Q: What chemical problem does this site on the DUF493 family protein from an unclassified Halobacteriovorax pose?

A: Its helices, strands and loops mix hydrophobic side chains with lysines and glutamates, so a binder must cover greasy surface without stranding charges. All structures and outcomes here are computed, with no measurement behind them.

Q: The target sequence is: MVTELEEFKALLDDQYTWPAPYLFKFIVPKEELKTLETLVEGNQITEKPSKHGKYIAVSFTAVCNSSDIVLDMYKKVSTIPGILSL

The starting nanobody, numbered sequentially like the target, is: DVQLVESGGGLVQPGGSLRLSCAASGDTSFIISMGWYRQAPGKQRELVATIENVLTTKYADSVKGRFTISRDNAKNTVYLQMNSLRPEDTAVYYCNAGDLDYGDSEYDYWGQGTLVTVSS

Folding the sequences together gives this model.
Amino acid sequence: MVTELEEFKALLDDQYTWPAPYLFKFIVPKEELKTLETLVEGNQITEKPSKHGKYIAVSFTAVCNSSDIVLDMYKKVSTIPGILSL
Amino acid sequence: DVQLVESGGGLVQPGGSLRLSCAASGDTSFIISMGWYRQAPGKQRELVATIENVLTTKYADSVKGRFTISRDNAKNTVYLQMNSLRPEDTAVYYCNAGDLDYGDSEYDYWGQGTLVTVSS
Repeated sequence: MVTELEEFKALLDDQYTWPAPYLFKFIVPKEELKTLETLVEGNQITEKPSKHGKYIAVSFTAVCNSSDIVLDMYKKVSTIPGILSL
Repeated sequence: DVQLVESGGGLVQPGGSLRLSCAASGDTSFIISMGWYRQAPGKQRELVATIENVLTTKYADSVKGRFTISRDNAKNTVYLQMNSLRPEDTAVYYCNAGDLDYGDSEYDYWGQGTLVTVSS
């Protein structure tokens, strides 16, 4: 886990020159959408339900000052049951 | 429907490097995984690398330390950086994407493949 986070941080720092816009994409079970909305409040989010409504795809772009800000977002939302951070 | 287009294959000498790209287009909102498989002549298609979420990558043992998978969501693209290439890496490389929203079950999309030849 920690080693995987360090590897991801390195990939982000290789891919981006900060500050930069970063596209966050998540998929949550529909019953967890409100929790996610609360945790990411203050962003202009896009929501798209799956064909049968079981899941919601949520995305938004935020300007991040560093890869640490990106990792902090993933850490914050990771507590949501069934979330996929893409 | 999702369409996958691979690029970046070619002929390279042993020890060389190549970078494969796979761009996804279409209804990509529920693509939950992307990855690479390869098939050498006379062999079964085998997993090379997958990325499912930002912290979940998997590699075949034969490529660990030499290949790196990465994903750019803004471009709907997955990359395979292949270093220290060997003749046994010669194969057609196929992009794969798993889609959560194909009816009530997951569905795998496949590209047409890109040939990688490692030879002197």

Each step is compared with the reference, the best design so far. Mutations are in the binder, and target residues are marked as such. What about F30W/I32A/G103I? In CDR1, F30 lies against target I27, P49, S50, Y55, I56 and A57, and I32 against target L84. G103 in CDR3 grazes target H52.

A: The modelled interface deteriorates sharply, so the starting design remains the reference. W30 keeps the same neighbors, but A32 makes only faint contact, I103 makes nothing lasting, and binder L100 loses target Y55. Trimming position 32 probably removes useful packing, and the larger ring may fit less well.

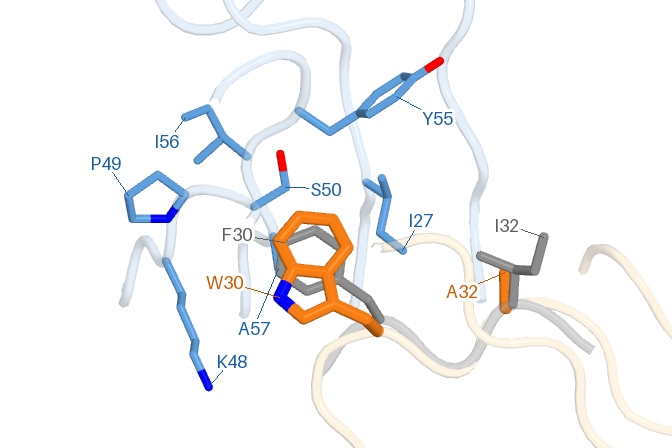
F30W and I32A near target I27, P49 and Y55, with old side chains gray, new ones orange and target residues blue. The close-ups each come from a single predicted structure, whose polar contacts are dashed; the discussion ignores those that don't recur across predictions.

Q: How does L55I/L100A fare? L55 in CDR2 rests on target L5 and F8, and L100 in CDR3 on target I27 and Y55.

A: It is predicted to diminish binding and is dropped. I55 retains both partners, while A100 only brushes target Y55. Alanine seems too short to cover that hydrophobic patch.

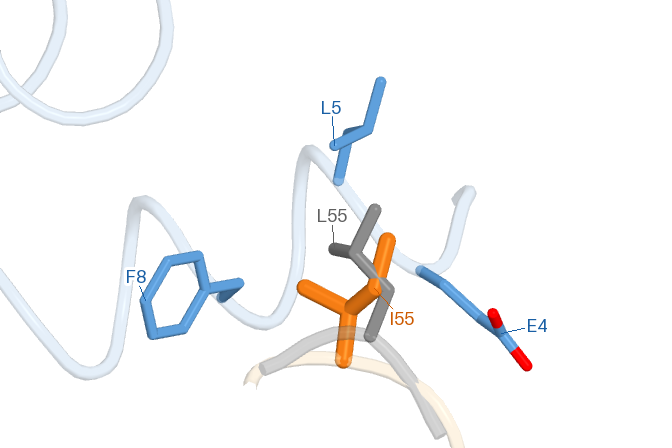
L55I beside target E4, L5 and F8.

Q: And F30I/L55F? F30 fills its niche between target I27, P49 and A57, and L55 meets target L5 and F8.

A: This design is predicted to bind far more weakly and is discarded. I30 merely skims target P49, and F55 trades target F8 for Y74. Binder I32 and L100 gain contacts, but these apparently cannot replace a broad aromatic face.

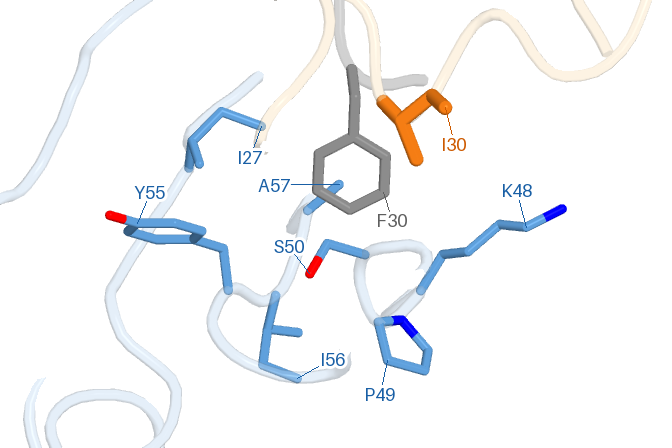
F30I among target I27, P49, Y55 and A57.

Q: What does V54A/L100M do? V54 in CDR2 touches target F8, Y74, S85 and L86, with a backbone hydrogen bond to that serine. L100 covers target I27 and Y55.

A: The pair is predicted to boost binding and becomes the reference. A54 keeps the hydrogen bond and target F8 and Y74, M100 keeps both of leucine's partners, and binder S29 leaves target K48. The contacts offer no obvious explanation. Alanine may ease crowding, or flexible methionine may settle more comfortably.

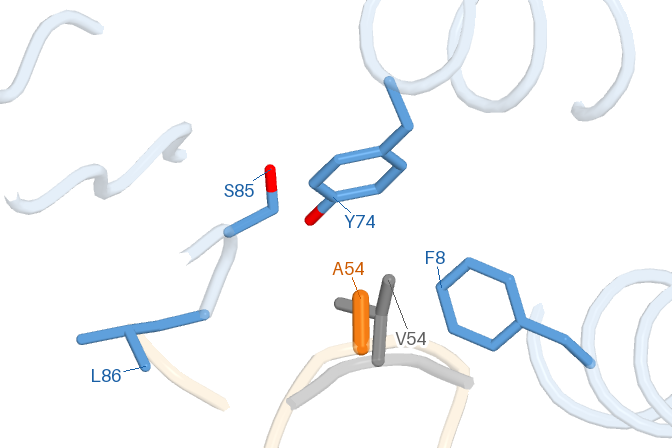
V54A near target F8, Y74, S85 and L86.

Q: What about N53H/L55I? N53 in CDR2 hardly reaches target S85, while L55 sits on target L5 and F8.

A: It is predicted to be damaging, and the reference stands. H53 picks up target L84 and binder A54 gains target L86, but I55 loses target L5. Branching close to the backbone may suit this helix face poorly, though neither isoleucine step tests that alone.

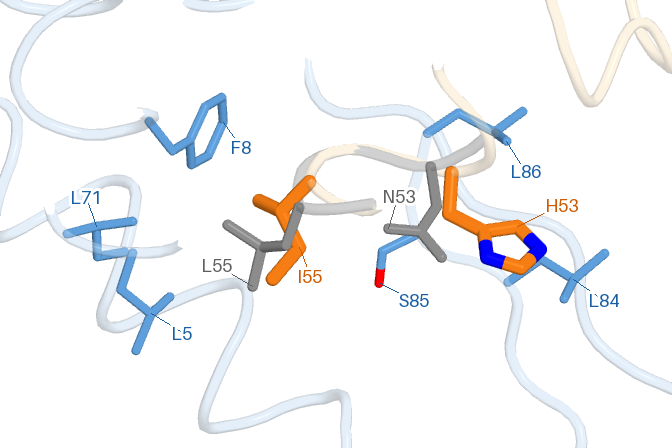
L55I and N53H near target L5, F8, L84 and S85.

Q: Take N53G/L55Y/D104N. N53 and L55 have those same contacts, and D104 in CDR3 brushes target H52.

A: The modelled interface improves, and all three mutations are carried forward. Binder Y55 holds target L5 and F8, G53 touches little, and N104 has no stable partner. Binder I32 and A54 gain target L86, although D101 loses packing against target S50 and K51. Glycine may let the loop relax while tyrosine supplies a wider surface, but their effects cannot be separated.

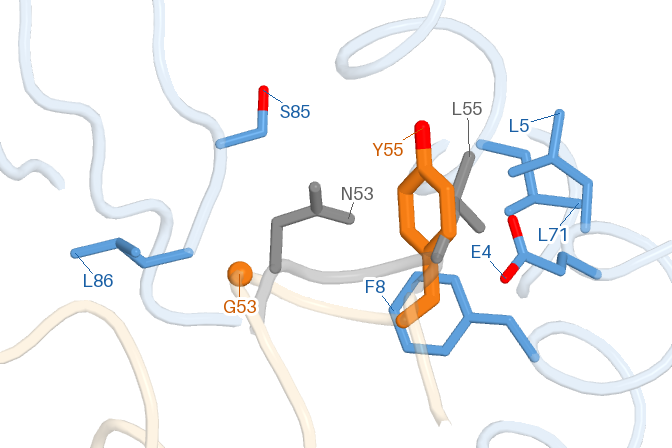
L55Y and N53G near target L5, F8, S85 and L86.

Q: How about D27N/A54H? D27 in CDR1 forms a salt bridge with target K48, and A54 nestles against target F8, Y74 and L86.

A: Together they are predicted to diminish binding, so neither is kept. H54 adds a hydrogen bond to the target S85 backbone, and a few contacts appear elsewhere, but neutral N27 scarcely meets the lysine. Losing the charge pair, or crowding position 54, probably outweighs the gains.

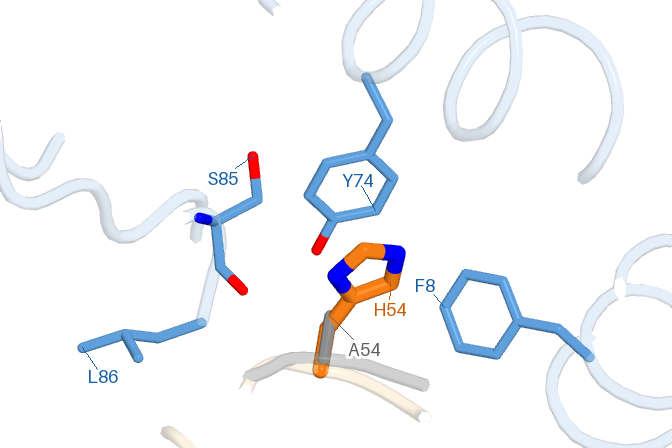
A54H against target F8, Y74, S85 and L86.

Q: What happens with I31L/Y55Q? I31 in CDR1 grazes target L86, and binder Y55 lies across target L5 and F8.

A: The variant is predicted to bind more weakly and is set aside. L31 is as peripheral as before, while Q55 keeps only target F8. A polar amide is probably a poor cover for these hydrophobic side chains.

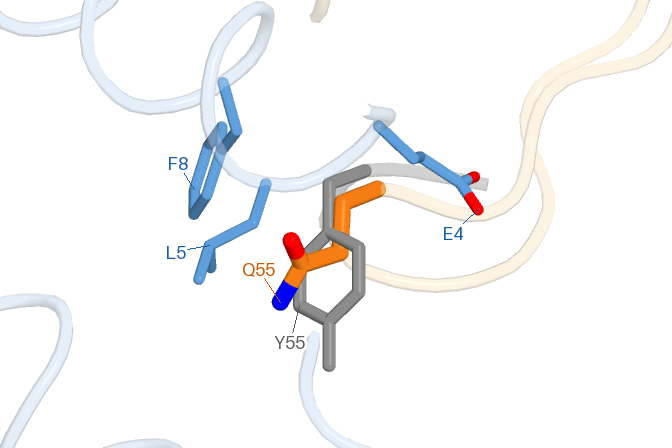
Y55Q beside target E4, L5 and F8.

Q: And F30L/Y102F? F30 occupies its niche by target I27 and P49, while Y102 in CDR3 has no consistent partner.

A: These are predicted to be severely damaging, leaving the reference unchanged. F102 is also unengaged, and L30 retains just target I27 and S50. That points to position 30, where leucine is greasy but seemingly lacks the ring's reach and flat shape.

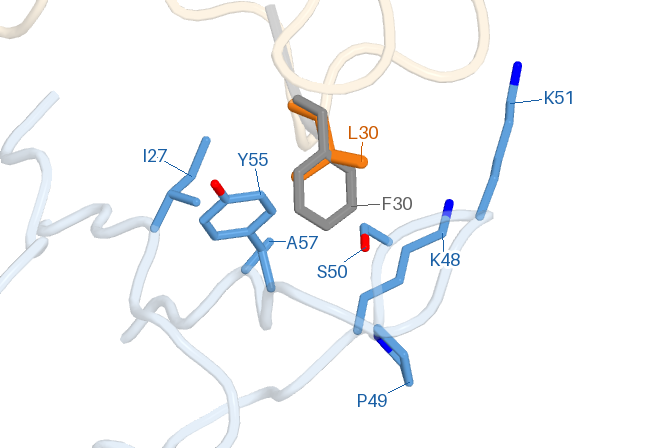
F30L among target I27, P49, S50 and Y55.

Q: What of A54L/M100V? A54 has its packing and its backbone bond to target S85, and M100 spans target I27, Y55 and L84.

A: The modelled interface deteriorates, and both are dropped. L54 packs against the serine but loses the hydrogen bond, V100 no longer reaches target L84, and framework N73 rearranges its contacts. Extra bulk at 54 may push the backbones apart, while valine may be too short at 100.

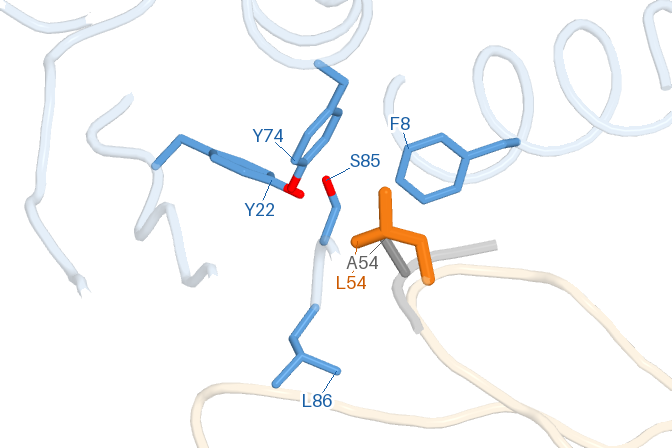
A54L near target F8, Y74, S85 and L86.

Q: Consider D27T/Y55F. D27 pairs with target K48, and binder Y55 covers target L5 and F8.

A: This is predicted to diminish binding greatly and is not retained. T27 finds no lasting contact. F55 keeps its partners and adds target Y74, though binder A54 loses target F8 and binder I32 loses target L86. The broken salt bridge is a likely cost, and the missing hydroxyl may contribute.

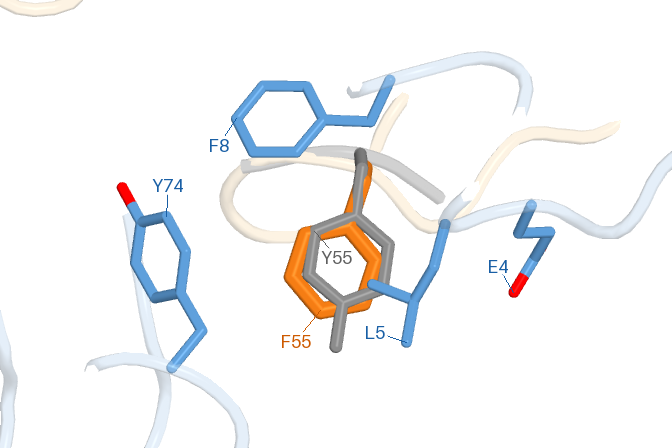
Y55F against target L5, F8 and Y74.

Q: What does T57R/N104D bring? T57 in CDR2 lightly touches target E4, and N104 has no regular partner.

A: It is predicted to be advantageous and becomes the reference. R57 packs against target L11, and the restored D104 grazes target H52. Binder Y55 gains target E4 and Y74, and D101 regains target S50. Arginine's long stem plausibly extends coverage of the helix. Its charge may suit the nearby glutamates, although no salt bridge appears.

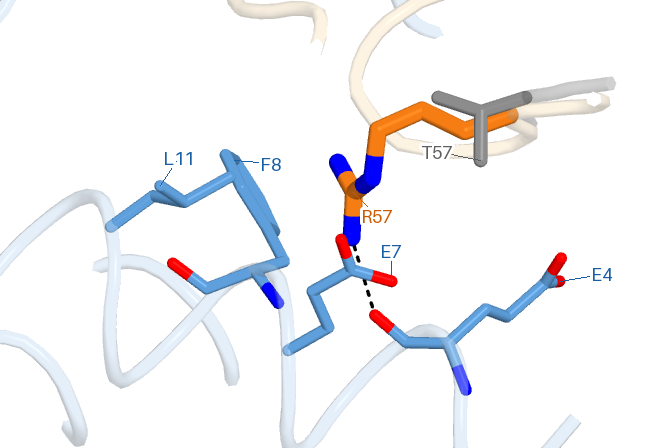
T57R beside target E4, E7, F8 and L11.

Q: How does F30N/I31G do? F30 now contacts target I27, P49, S50, I56 and A57, while I31 skims target L86.

A: The design is predicted to bind much more weakly and is discarded. N30 leaves the niche and hydrogen-bonds to target K25, G31 stays marginal, and contacts shift elsewhere, with framework N73 losing target L23. A polar bond seems a poor exchange for the ring's packing, and glycine may also loosen the loop.

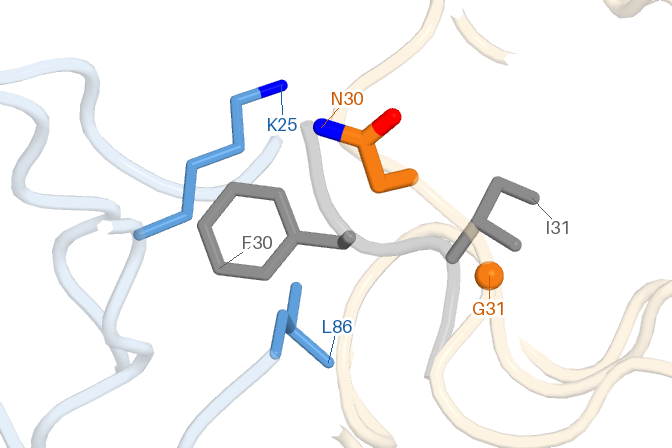
F30N and I31G near target K25 and L86, with the old binder laid onto the new pose.

Q: And A54V/Y55L, which restores two starting residues? A54 meets target F8, Y74 and L86, and binder Y55 meets target E4, L5, F8 and Y74.

A: The reversal is predicted to be damaging, so the reference holds. V54 keeps the backbone bond and adds packing on target S85, but L55 gives up target E4 and Y74. Framework N73 also loses its bond to target L23. This supports alanine and tyrosine as a pair without showing which matters more.

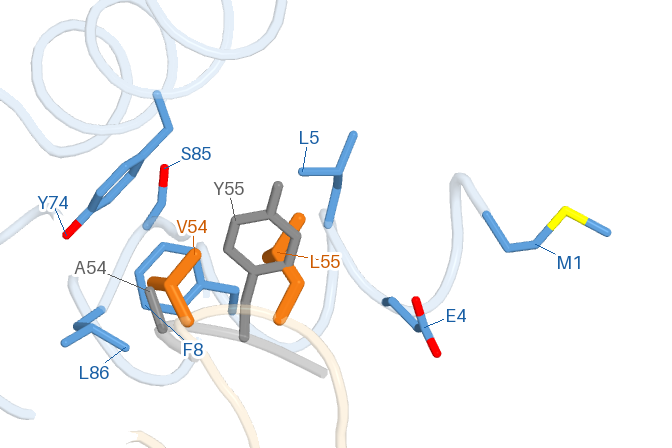
A54V and Y55L near target L5, F8, Y74 and S85.

Q: What about I32F/D104E? I32 leans on target L86, and D104 just reaches target H52.

A: The modelled interface deteriorates, and neither is carried forward. F32 touches both target L84 and L86, E104 has no stable contact, and framework N73 again loses its bond to target L23. The ring may nudge the binder out of place, but the cause is unclear.

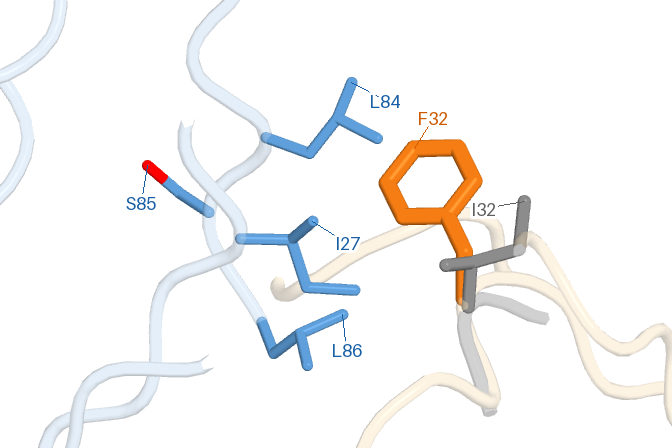
I32F near target I27, L84 and L86.

Q: What follows from F30R/Y59N? F30 sits in its hydrophobic niche, and Y59 in CDR2 hydrogen-bonds to target E7.

A: They are predicted to diminish binding substantially and are dropped. R30 loses the ring's packing and brings a positive charge close to target K51, while N59 loses the glutamate. Repulsion, an uncovered niche and a missing hydrogen bond probably add up.

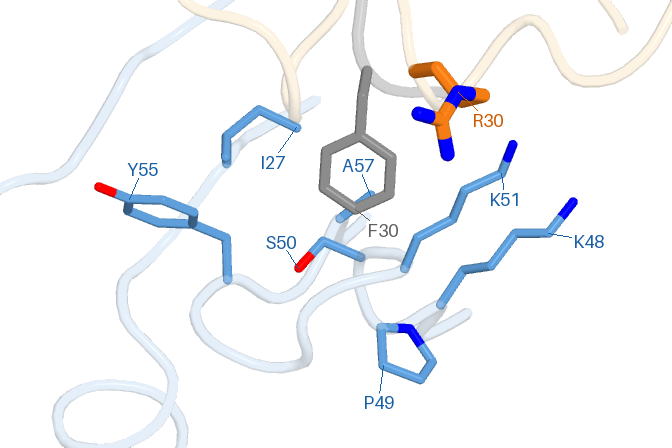
F30R near target I27, P49 and K51.

Q: Which design is best overall?

A: The one carrying N53G/V54A/L55Y/T57R/L100M, which is predicted to bind far more tightly than the start, with a confidently modelled interface. Its sequence is: DVQLVESGGGLVQPGGSLRLSCAASGDTSFIISMGWYRQAPGKQRELVATIEGAYTRKYADSVKGRFTISRDNAKNTVYLQMNSLRPEDTAVYYCNAGDMDYGDSEYDYWGQGTLVTVSS

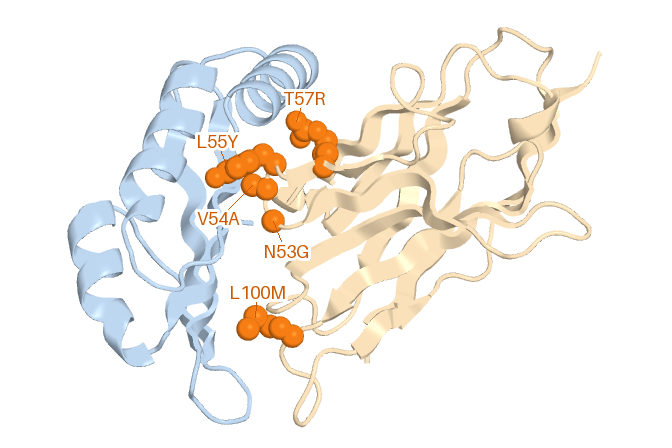
The final complex, with target pale blue, binder pale orange and side chains that differ from the start as orange spheres.

Q: What does this target want from a binder?

A: Mutations always come in groups here, so single-position preferences are inferences. The predictions most consistently favor phenylalanine at binder position 30, against target I27, P49 and A57. Every design replacing it with a larger ring or an aliphatic, polar or positive side chain fares far worse. They also favor an acidic D27 opposite target K48, and a medium-sized I32 by target L86.

In CDR2, they favor a small residue at 54 that preserves the backbone bond to target S85, with glycine before it and tyrosine after it, covering target L5, F8 and Y74. R57 and Y59 extend the interface to target L11 and E7. In CDR3, a long hydrophobic side chain such as M100 suits target I27, Y55 and L84. Binder D101, D72 and N73 supply further hydrogen bonds but are never varied.

The changes to avoid, by these predictions, are losing the charge at 27, adding bulk at 54, putting an amide or isoleucine at 55, shortening 100, and placing positive charge beside target K51.